Changes to an antibody Fv against thioredoxin

The starting design was an antibody Fv set against thioredoxin from Pseudomonadota. All structures and binding outcomes here are computational predictions, and none comes from an assay.

Target: MDFLCDVGEADFEERVVARSHQVPVLVDIGAGWCGPCRVLTPLLERLAKEYGGAFVLANVDADENMKLAGRHKVRGFPTVIAYSRGGEIDRFHSAQTEGFLRRFIDGVIARHAAQAAGQLA

Starting design: VH: EVQLQQSGPELVKPGASVKISCKASGYTFMSYAMNWVKQSHGKSLEWIGDIFPFNGYTSYNQKFKARATLTVDKSSSTAYMELRSLTSEDSAVYYCVKIDLDTGSEDALDVWGTGTTVTVSS VL: DIVMTQSPASLAVSLGQRATISCRASKSLLKNRSNKLHWYQQKPGQPPKLLIYLASNLNSGVPVRFSGSGSGTDFTLNIHPVEEEDVATYYCQHSVEEPWTFGSGTKLEIK

Predicted structure:
Amino acid sequence: MDFLCDVGEADFEERVVARSHQVPVLVDIGAGWCGPCRVLTPLLERLAKEYGGAFVLANVDADENMKLAGRHKVRGFPTVIAYSRGGEIDRFHSAQTEGFLRRFIDGVIARHAAQAAGQLA
Amino acid sequence: EVQLQQSGPELVKPGASVKISCKASGYTFMSYAMNWVKQSHGKSLEWIGDIFPFNGYTSYNQKFKARATLTVDKSSSTAYMELRSLTSEDSAVYYCVKIDLDTGSEDALDVWGTGTTVTVSS
Amino acid sequence: DIVMTQSPASLAVSLGQRATISCRASKSLLKNRSNKLHWYQQKPGQPPKLLIYLASNLNSGVPVRFSGSGSGTDFTLNIHPVEEEDVATYYCQHSVEEPWTFGSGTKLEIK
């Protein structure tokens, strides 16, 4: 699927940074041994399908991509980072309710769409 | 139950170093950053820095950066803070503090350790 | 560094009344739609305990008589009704940028 991918250090610039100019990218940083990650990742994958490509989900395994966790100054797992137009615009961590995730995603999509009118902080 | 058990009180001379331990239990040690906080004489609280046990990545308050070193031992779920070149102003209680990830905030100081009193004799 | 100013430095409140503690930051604590301001309670001889995170959210196990409000630079902790066990020092702390800094504390006593 064009809007659901596993991303690592080698393809992060292409599949997240560059791609975020066309569509918001949510970077899901976690680990296979992380219990809360096992709850969050399937829910994000289901929402990515439901949203039909309105955002891209990029899953990152921190054990195989330790420099990406360091680059983003991750302080805990899971951490989800929203990219738009080449940069981070928002983040959250920990497992969250579906209601929270929908509000986060909708806000990211709206901010991405609004960037032509002003600069995001 | 999350617990952070710190090493016992330290009485040290000016110019010496101290290394304080913080043994974590009741949660996945590698998944949460550990913070260190100084409390002078039961009043002032100062953030020293943090360390993420997963990758050893640290951040320091510049006030402490030249003299403090944060480390972890993943196999024993233990965090350490070493403070060098001690003066009487370093006499304080030092806490390790786990961040709260259950609320979506990576920066709330949720669970505080038992505290370690350091007394620098002068 | 962001300066956190608490007031008053101490207050005495009768049981059952309202205690109001103010925290003012030298710079906005709003980041990514959240106020990065937290409140802690420290009872004598104990470590601090997280009461309120992100300005207004009660931490698990904290009684509903504690509440937080405010945005930007001005924040308030309310305790109503005040009970005997609330005798403590209260601290605000920001986490919007490094270094994270604390207010100087407010000591609550029962009169």

Binder residues are marked HC (heavy chain) or LC (light chain), and unmarked residues belong to the target. Numbering is sequential along each chain.

HC Thr28, HC Met30 and HC Phe54 gathered around Trp33, while HC Phe52 lay along the loop from Val74 to Phe77. In that loop, Arg75 formed salt bridges with HC Asp50 and LC Glu98 and rested against HC Ile99 and LC Trp100. The third HC loop reached His93 and Ser94, and the first LC loop met a strand at Asp90.

The first change was LC Asn32Tyr, where the asparagine had rested against Asp90. With this tried, binding to the target rose, per the model. The tyrosine lay along Glu88, Ile89 and Asp90 and hydrogen-bonded to Glu88. Covering more of the strand probably outweighed the loss of polar contacts from the third HC loop to Arg91 and His93. This design became the incumbent.

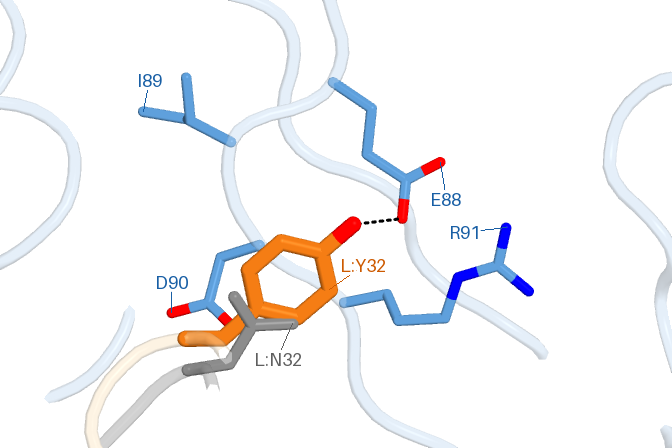
LC Asn32Tyr beside Glu88, Ile89, Asp90 and Arg91, with the old side chain gray, the new one orange and target residues blue. These views use one predicted model apiece and draw its polar contacts as dashes; a bond that most other predictions lack is treated as absent in the text.

HC Met30Lys replaced a methionine lying against Trp33. Bearing this substitution, the binder was predicted to bind with about unchanged strength. Lysine kept the contact, presumably because its long hydrocarbon stem could stand in for methionine. The change was not kept.

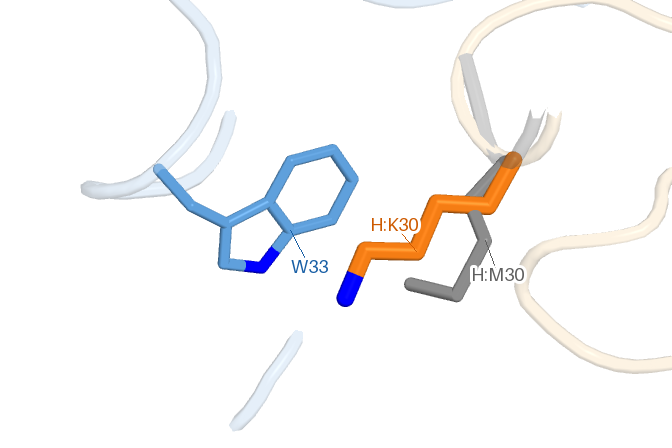
HC Met30Lys beside Trp33.

HC Ser31Ala + LC Tyr32Asn altered a serine whose backbone bonded to that of Phe77 and took the tyrosine off the strand. Predicted binding after the pair was weaker. Alanine kept the backbone bond and touched Trp33, but asparagine reached only Asp90. Undoing the earlier gain was the likeliest cause.

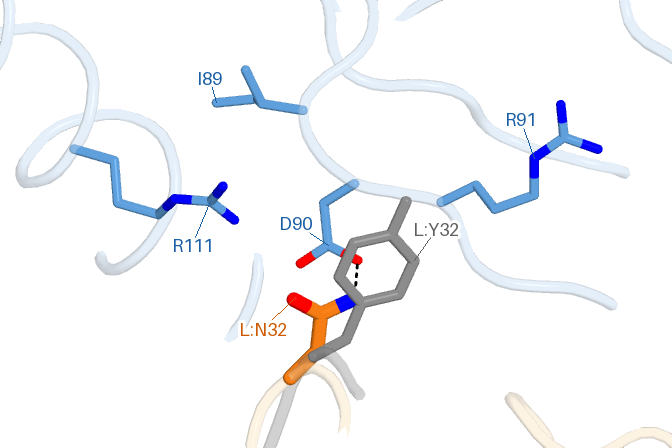
LC Tyr32Asn near Ile89, Asp90 and Arg91, with the old binder laid onto the new pose.

HC Asp100Ser + HC Thr103Asp changed two residues with no lasting target contact in the incumbent. The computed verdict on binding was steady. Serine stayed clear and the new aspartate only grazed Ser94 and Gln96, so there seemed little to gain or lose. The incumbent stayed.

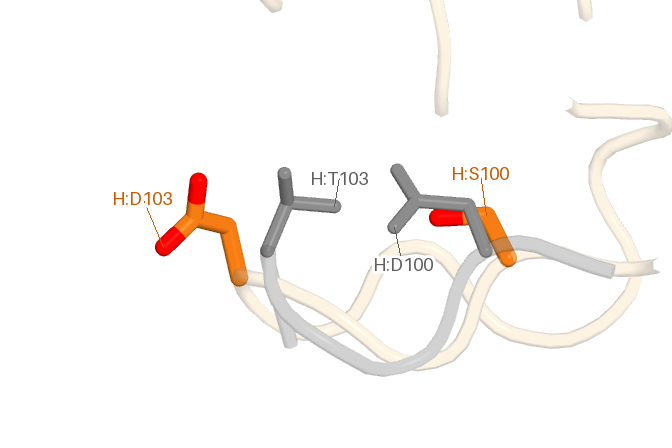
HC Asp100Ser + HC Thr103Asp, with no target residue near enough to draw.

HC Ser31Phe + HC Asn55Met replaced the serine bonded to Phe77 and an asparagine that skimmed Ala69 and Gly70. In their presence, modelled binding appeared diminished. Phenylalanine kept the backbone bond and lay against Trp33, Cys34 and Phe77, methionine met Ala69, and LC Arg33 slipped off Arg111. These contacts did not explain the decline, and neither change could be blamed alone.

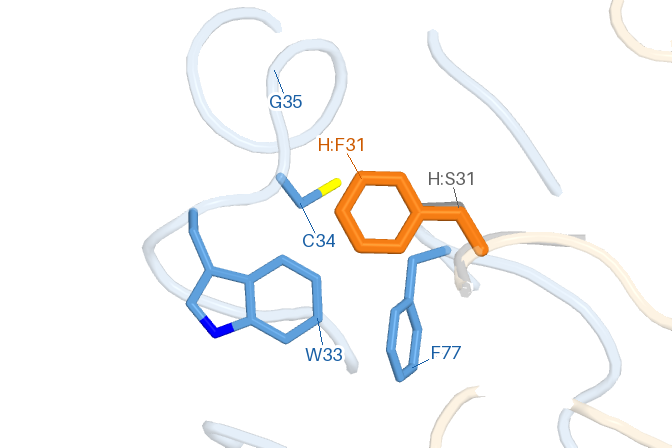
HC Ser31Phe beside Trp33, Cys34, Gly35 and Phe77.

HC Phe52Ile + HC Phe54Tyr changed two rings, the first lying along Val74 to Phe77 and the second among Trp33, Ala62, Asp63, Met66 and Phe77. When the pair was tried, binding dropped sharply, per the model. Isoleucine touched only Lys73. Tyrosine kept Trp33 and Phe77 but traded its helix contacts for Ala69 and a hydrogen bond to the Val74 backbone. The pair probably broke up a closely fitted, largely nonpolar patch.

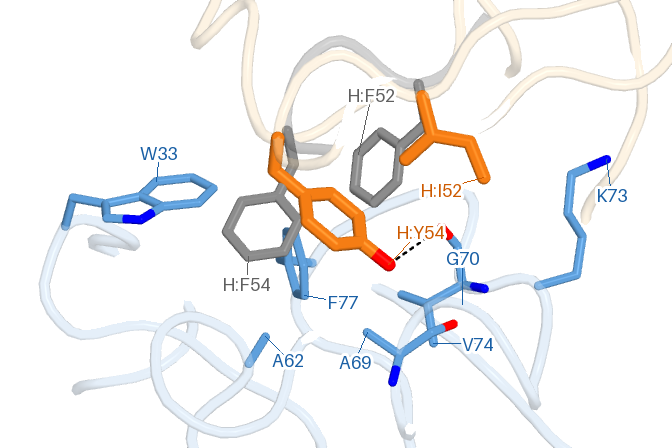
HC Phe52Ile + HC Phe54Tyr among Trp33, Ala62, Ala69, Lys73, Val74 and Phe77.

HC Phe54Arg + LC Tyr32Trp replaced the ring beside Trp33 and Met66 and the tyrosine bonded to Glu88. Bearing both, the binder was predicted to bind far less strongly. Its placement was too uncertain for contacts to be read. A charge in the nonpolar patch and the loss of the tyrosine hydroxyl were both plausible costs.

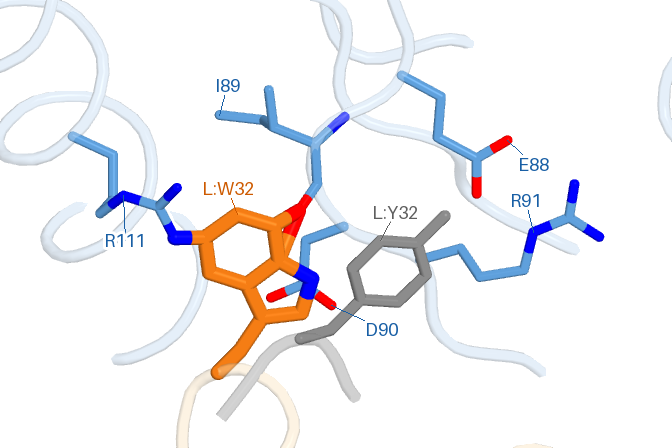
LC Tyr32Trp with Glu88, Ile89, Asp90, Arg91 and Arg111.

HC Tyr57Gln + HC Gly104Arg changed a tyrosine resting on Gly70 and a glycine at the fringe of His93, Ser94 and Gln96. Computed binding afterward was about the same. Glutamine stayed on Gly70 and bonded to its backbone, perhaps making up for the ring, while arginine found no regular partner. Neither was carried forward.

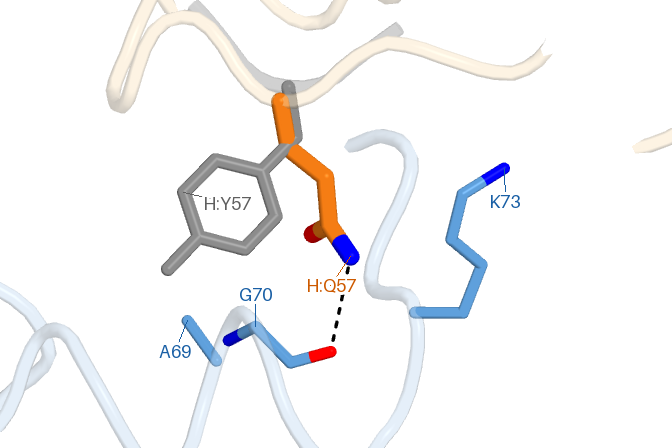
HC Tyr57Gln near Ala69, Gly70 and Lys73.

HC Ile99Leu reshaped a side chain pressed against Arg75. The predicted verdict on binding was steady, and the incumbent stood. Leucine also lay against Arg75, apparently offering an equivalent nonpolar surface.

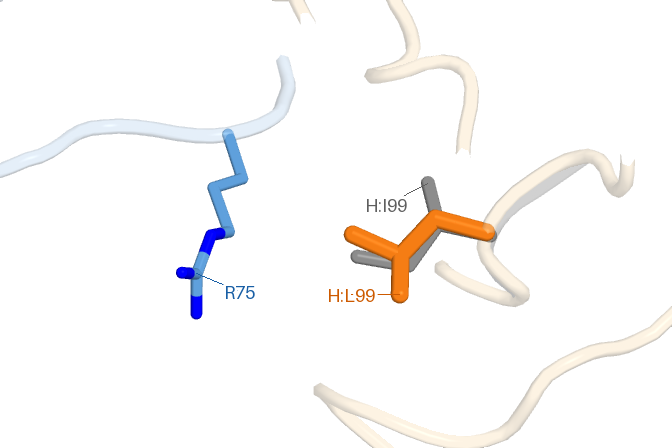
HC Ile99Leu beside Arg75.

HC Asp107Glu lengthened an acid that, in the incumbent, formed a salt bridge with Arg75. In its presence, modelled binding appeared unaffected. Glutamate kept the bridge and added some packing, suggesting that charge mattered more than reach. The aspartate was retained.

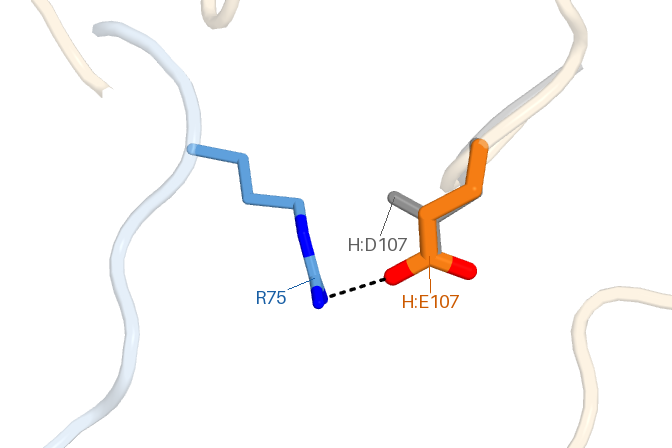
HC Asp107Glu beside Arg75.

HC Asp50Pro removed another acid paired with Arg75. With proline tried, binding dropped, per the model. It only brushed Arg75, and the contacts of HC Tyr57 with Gly70 and LC Glu98 with Lys73 disappeared. The missing charge was the likely cost, though proline may also have strained the backbone.

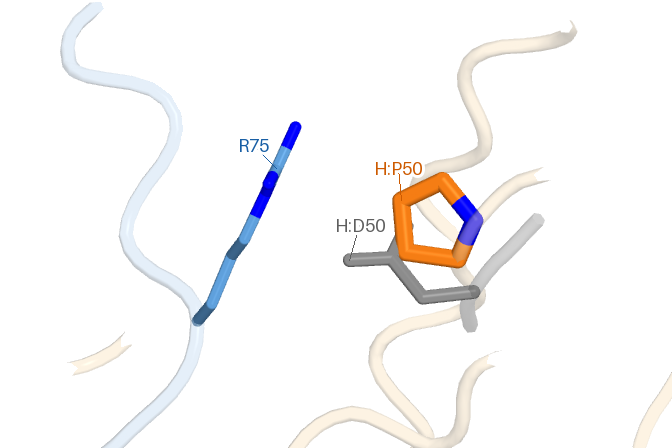
HC Asp50Pro beside Arg75.

HC Ser31Met + HC Tyr57Met replaced the serine bonded to Phe77 and the tyrosine on Gly70. Bearing these substitutions, the binder was predicted to bind more strongly. HC Met31 kept the backbone bond and spread across Trp33, Cys34 and Pro36, while HC Met57 stayed on Gly70. A flexible nonpolar chain reaching Pro36, which alanine and phenylalanine had not done, may have helped, but neither change was tested alone. Both joined LC Tyr32 in the new incumbent.

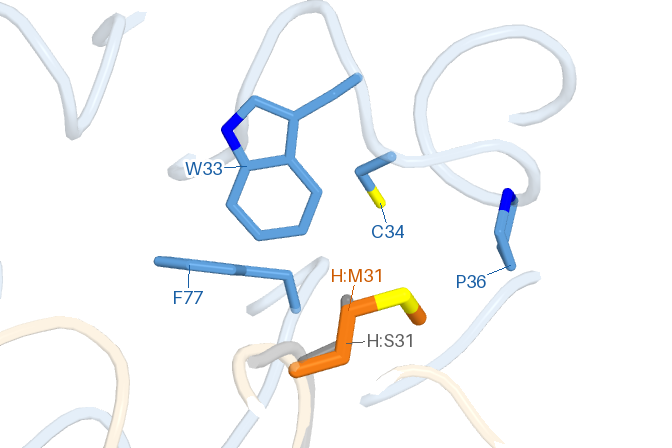
HC Ser31Met beside Trp33, Cys34, Pro36 and Phe77.

HC Leu101Phe enlarged a residue whose backbone bonded to Ser94. Predicted binding after the change was about the same, and leucine stayed. Phenylalanine kept the bond and touched Gly76, Phe77, Pro78, His93 and Ser94. Why this wider contact brought no gain was unclear.

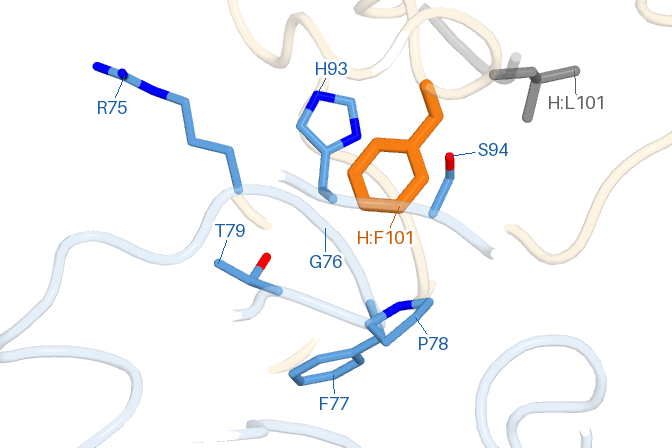
HC Leu101Phe among Gly76, Phe77, Pro78, His93 and Ser94.

HC Ile99Leu came up again in the new incumbent, where isoleucine still flanked Arg75. The computed verdict was again steady. Leucine preserved the contact, so the isomers seemed interchangeable, and the change was not adopted.

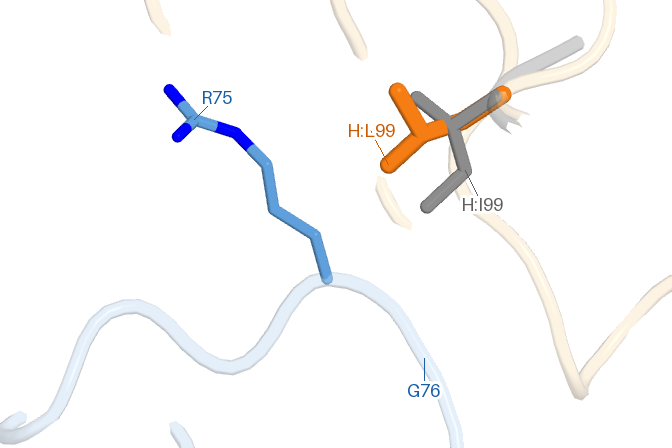
HC Ile99Leu beside Arg75 and Gly76.

HC Met57Ile put a branched side chain where methionine met Gly70. In its presence, predicted binding appeared unaffected. Isoleucine touched Gly70, as tyrosine, glutamine and methionine had, suggesting a tolerant position. Methionine was retained.

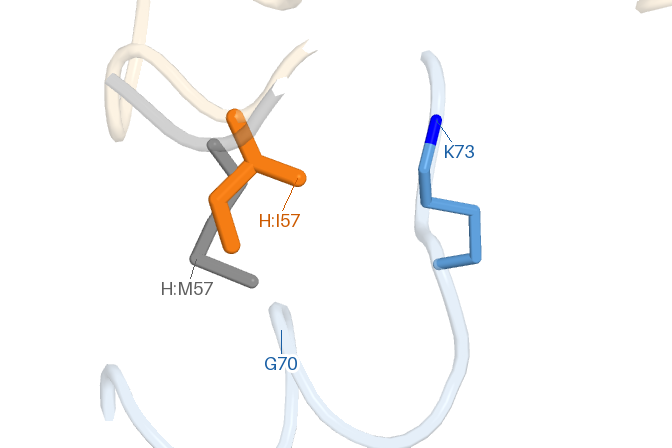
HC Met57Ile near Gly70 and Lys73.

HC Met31Glu + HC Gly104Trp replaced the methionine spanning Trp33, Cys34 and Pro36 and a glycine that grazed His93 and Gln96. When these were tried, binding dropped, per the model. Glutamate gained a bond to the Gly35 backbone but lost Pro36. Tryptophan met Phe100 and made a backbone bond with His93, while LC Arg33 lost its bond to Arg91. A charge on a nonpolar surface may have been costly, although the bulky tryptophan could also have been responsible.

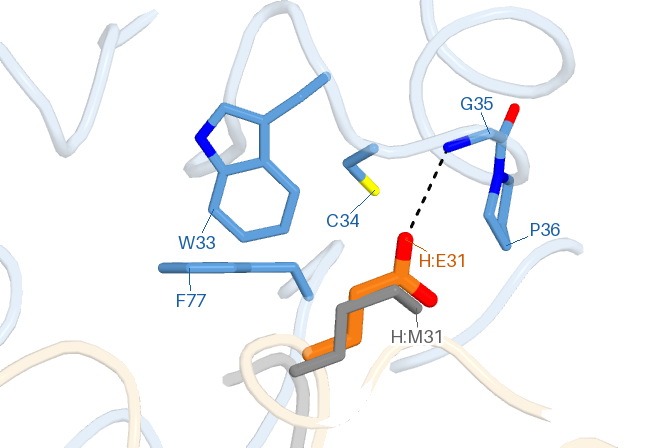
HC Met31Glu beside Trp33, Cys34, Gly35, Pro36 and Phe77.

The best design overall carried HC Ser31Met + HC Tyr57Met + LC Asn32Tyr. It was predicted to bind far better than the start, with a confidently modelled interface.

Final design: VH: EVQLQQSGPELVKPGASVKISCKASGYTFMMYAMNWVKQSHGKSLEWIGDIFPFNGMTSYNQKFKARATLTVDKSSSTAYMELRSLTSEDSAVYYCVKIDLDTGSEDALDVWGTGTTVTVSS VL: DIVMTQSPASLAVSLGQRATISCRASKSLLKYRSNKLHWYQQKPGQPPKLLIYLASNLNSGVPVRFSGSGSGTDFTLNIHPVEEEDVATYYCQHSVEEPWTFGSGTKLEIK

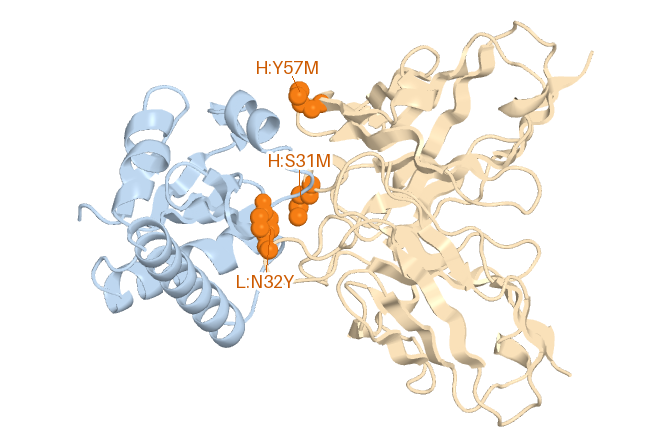
The final complex, with the target pale blue, the binder pale orange and the changed side chains as orange spheres.

Against this target, the predictions favored surrounding Arg75 with acids, at HC 50 and LC 98, and with nonpolar surface, from isoleucine or leucine at HC 99 and tryptophan at LC 100, though those two LC positions were never varied. They favored phenylalanines at HC 52 and HC 54 over the patch around Trp33 and Phe77, and tyrosine at LC 32 along Glu88 to Asp90, the only gain traced to a single change. Methionine at HC 31, reaching Pro36, was favored together with methionine at HC 57, where isoleucine served about as well. HC 30, HC 101 and HC 107 each tolerated a substitute.

The predictions argued against proline at HC 50 and, on the evidence of paired changes only, against disturbing the two phenylalanines, replacing LC Tyr32, or placing a ring or an acid at HC 31. Extra contacts alone did not reliably improve predicted binding.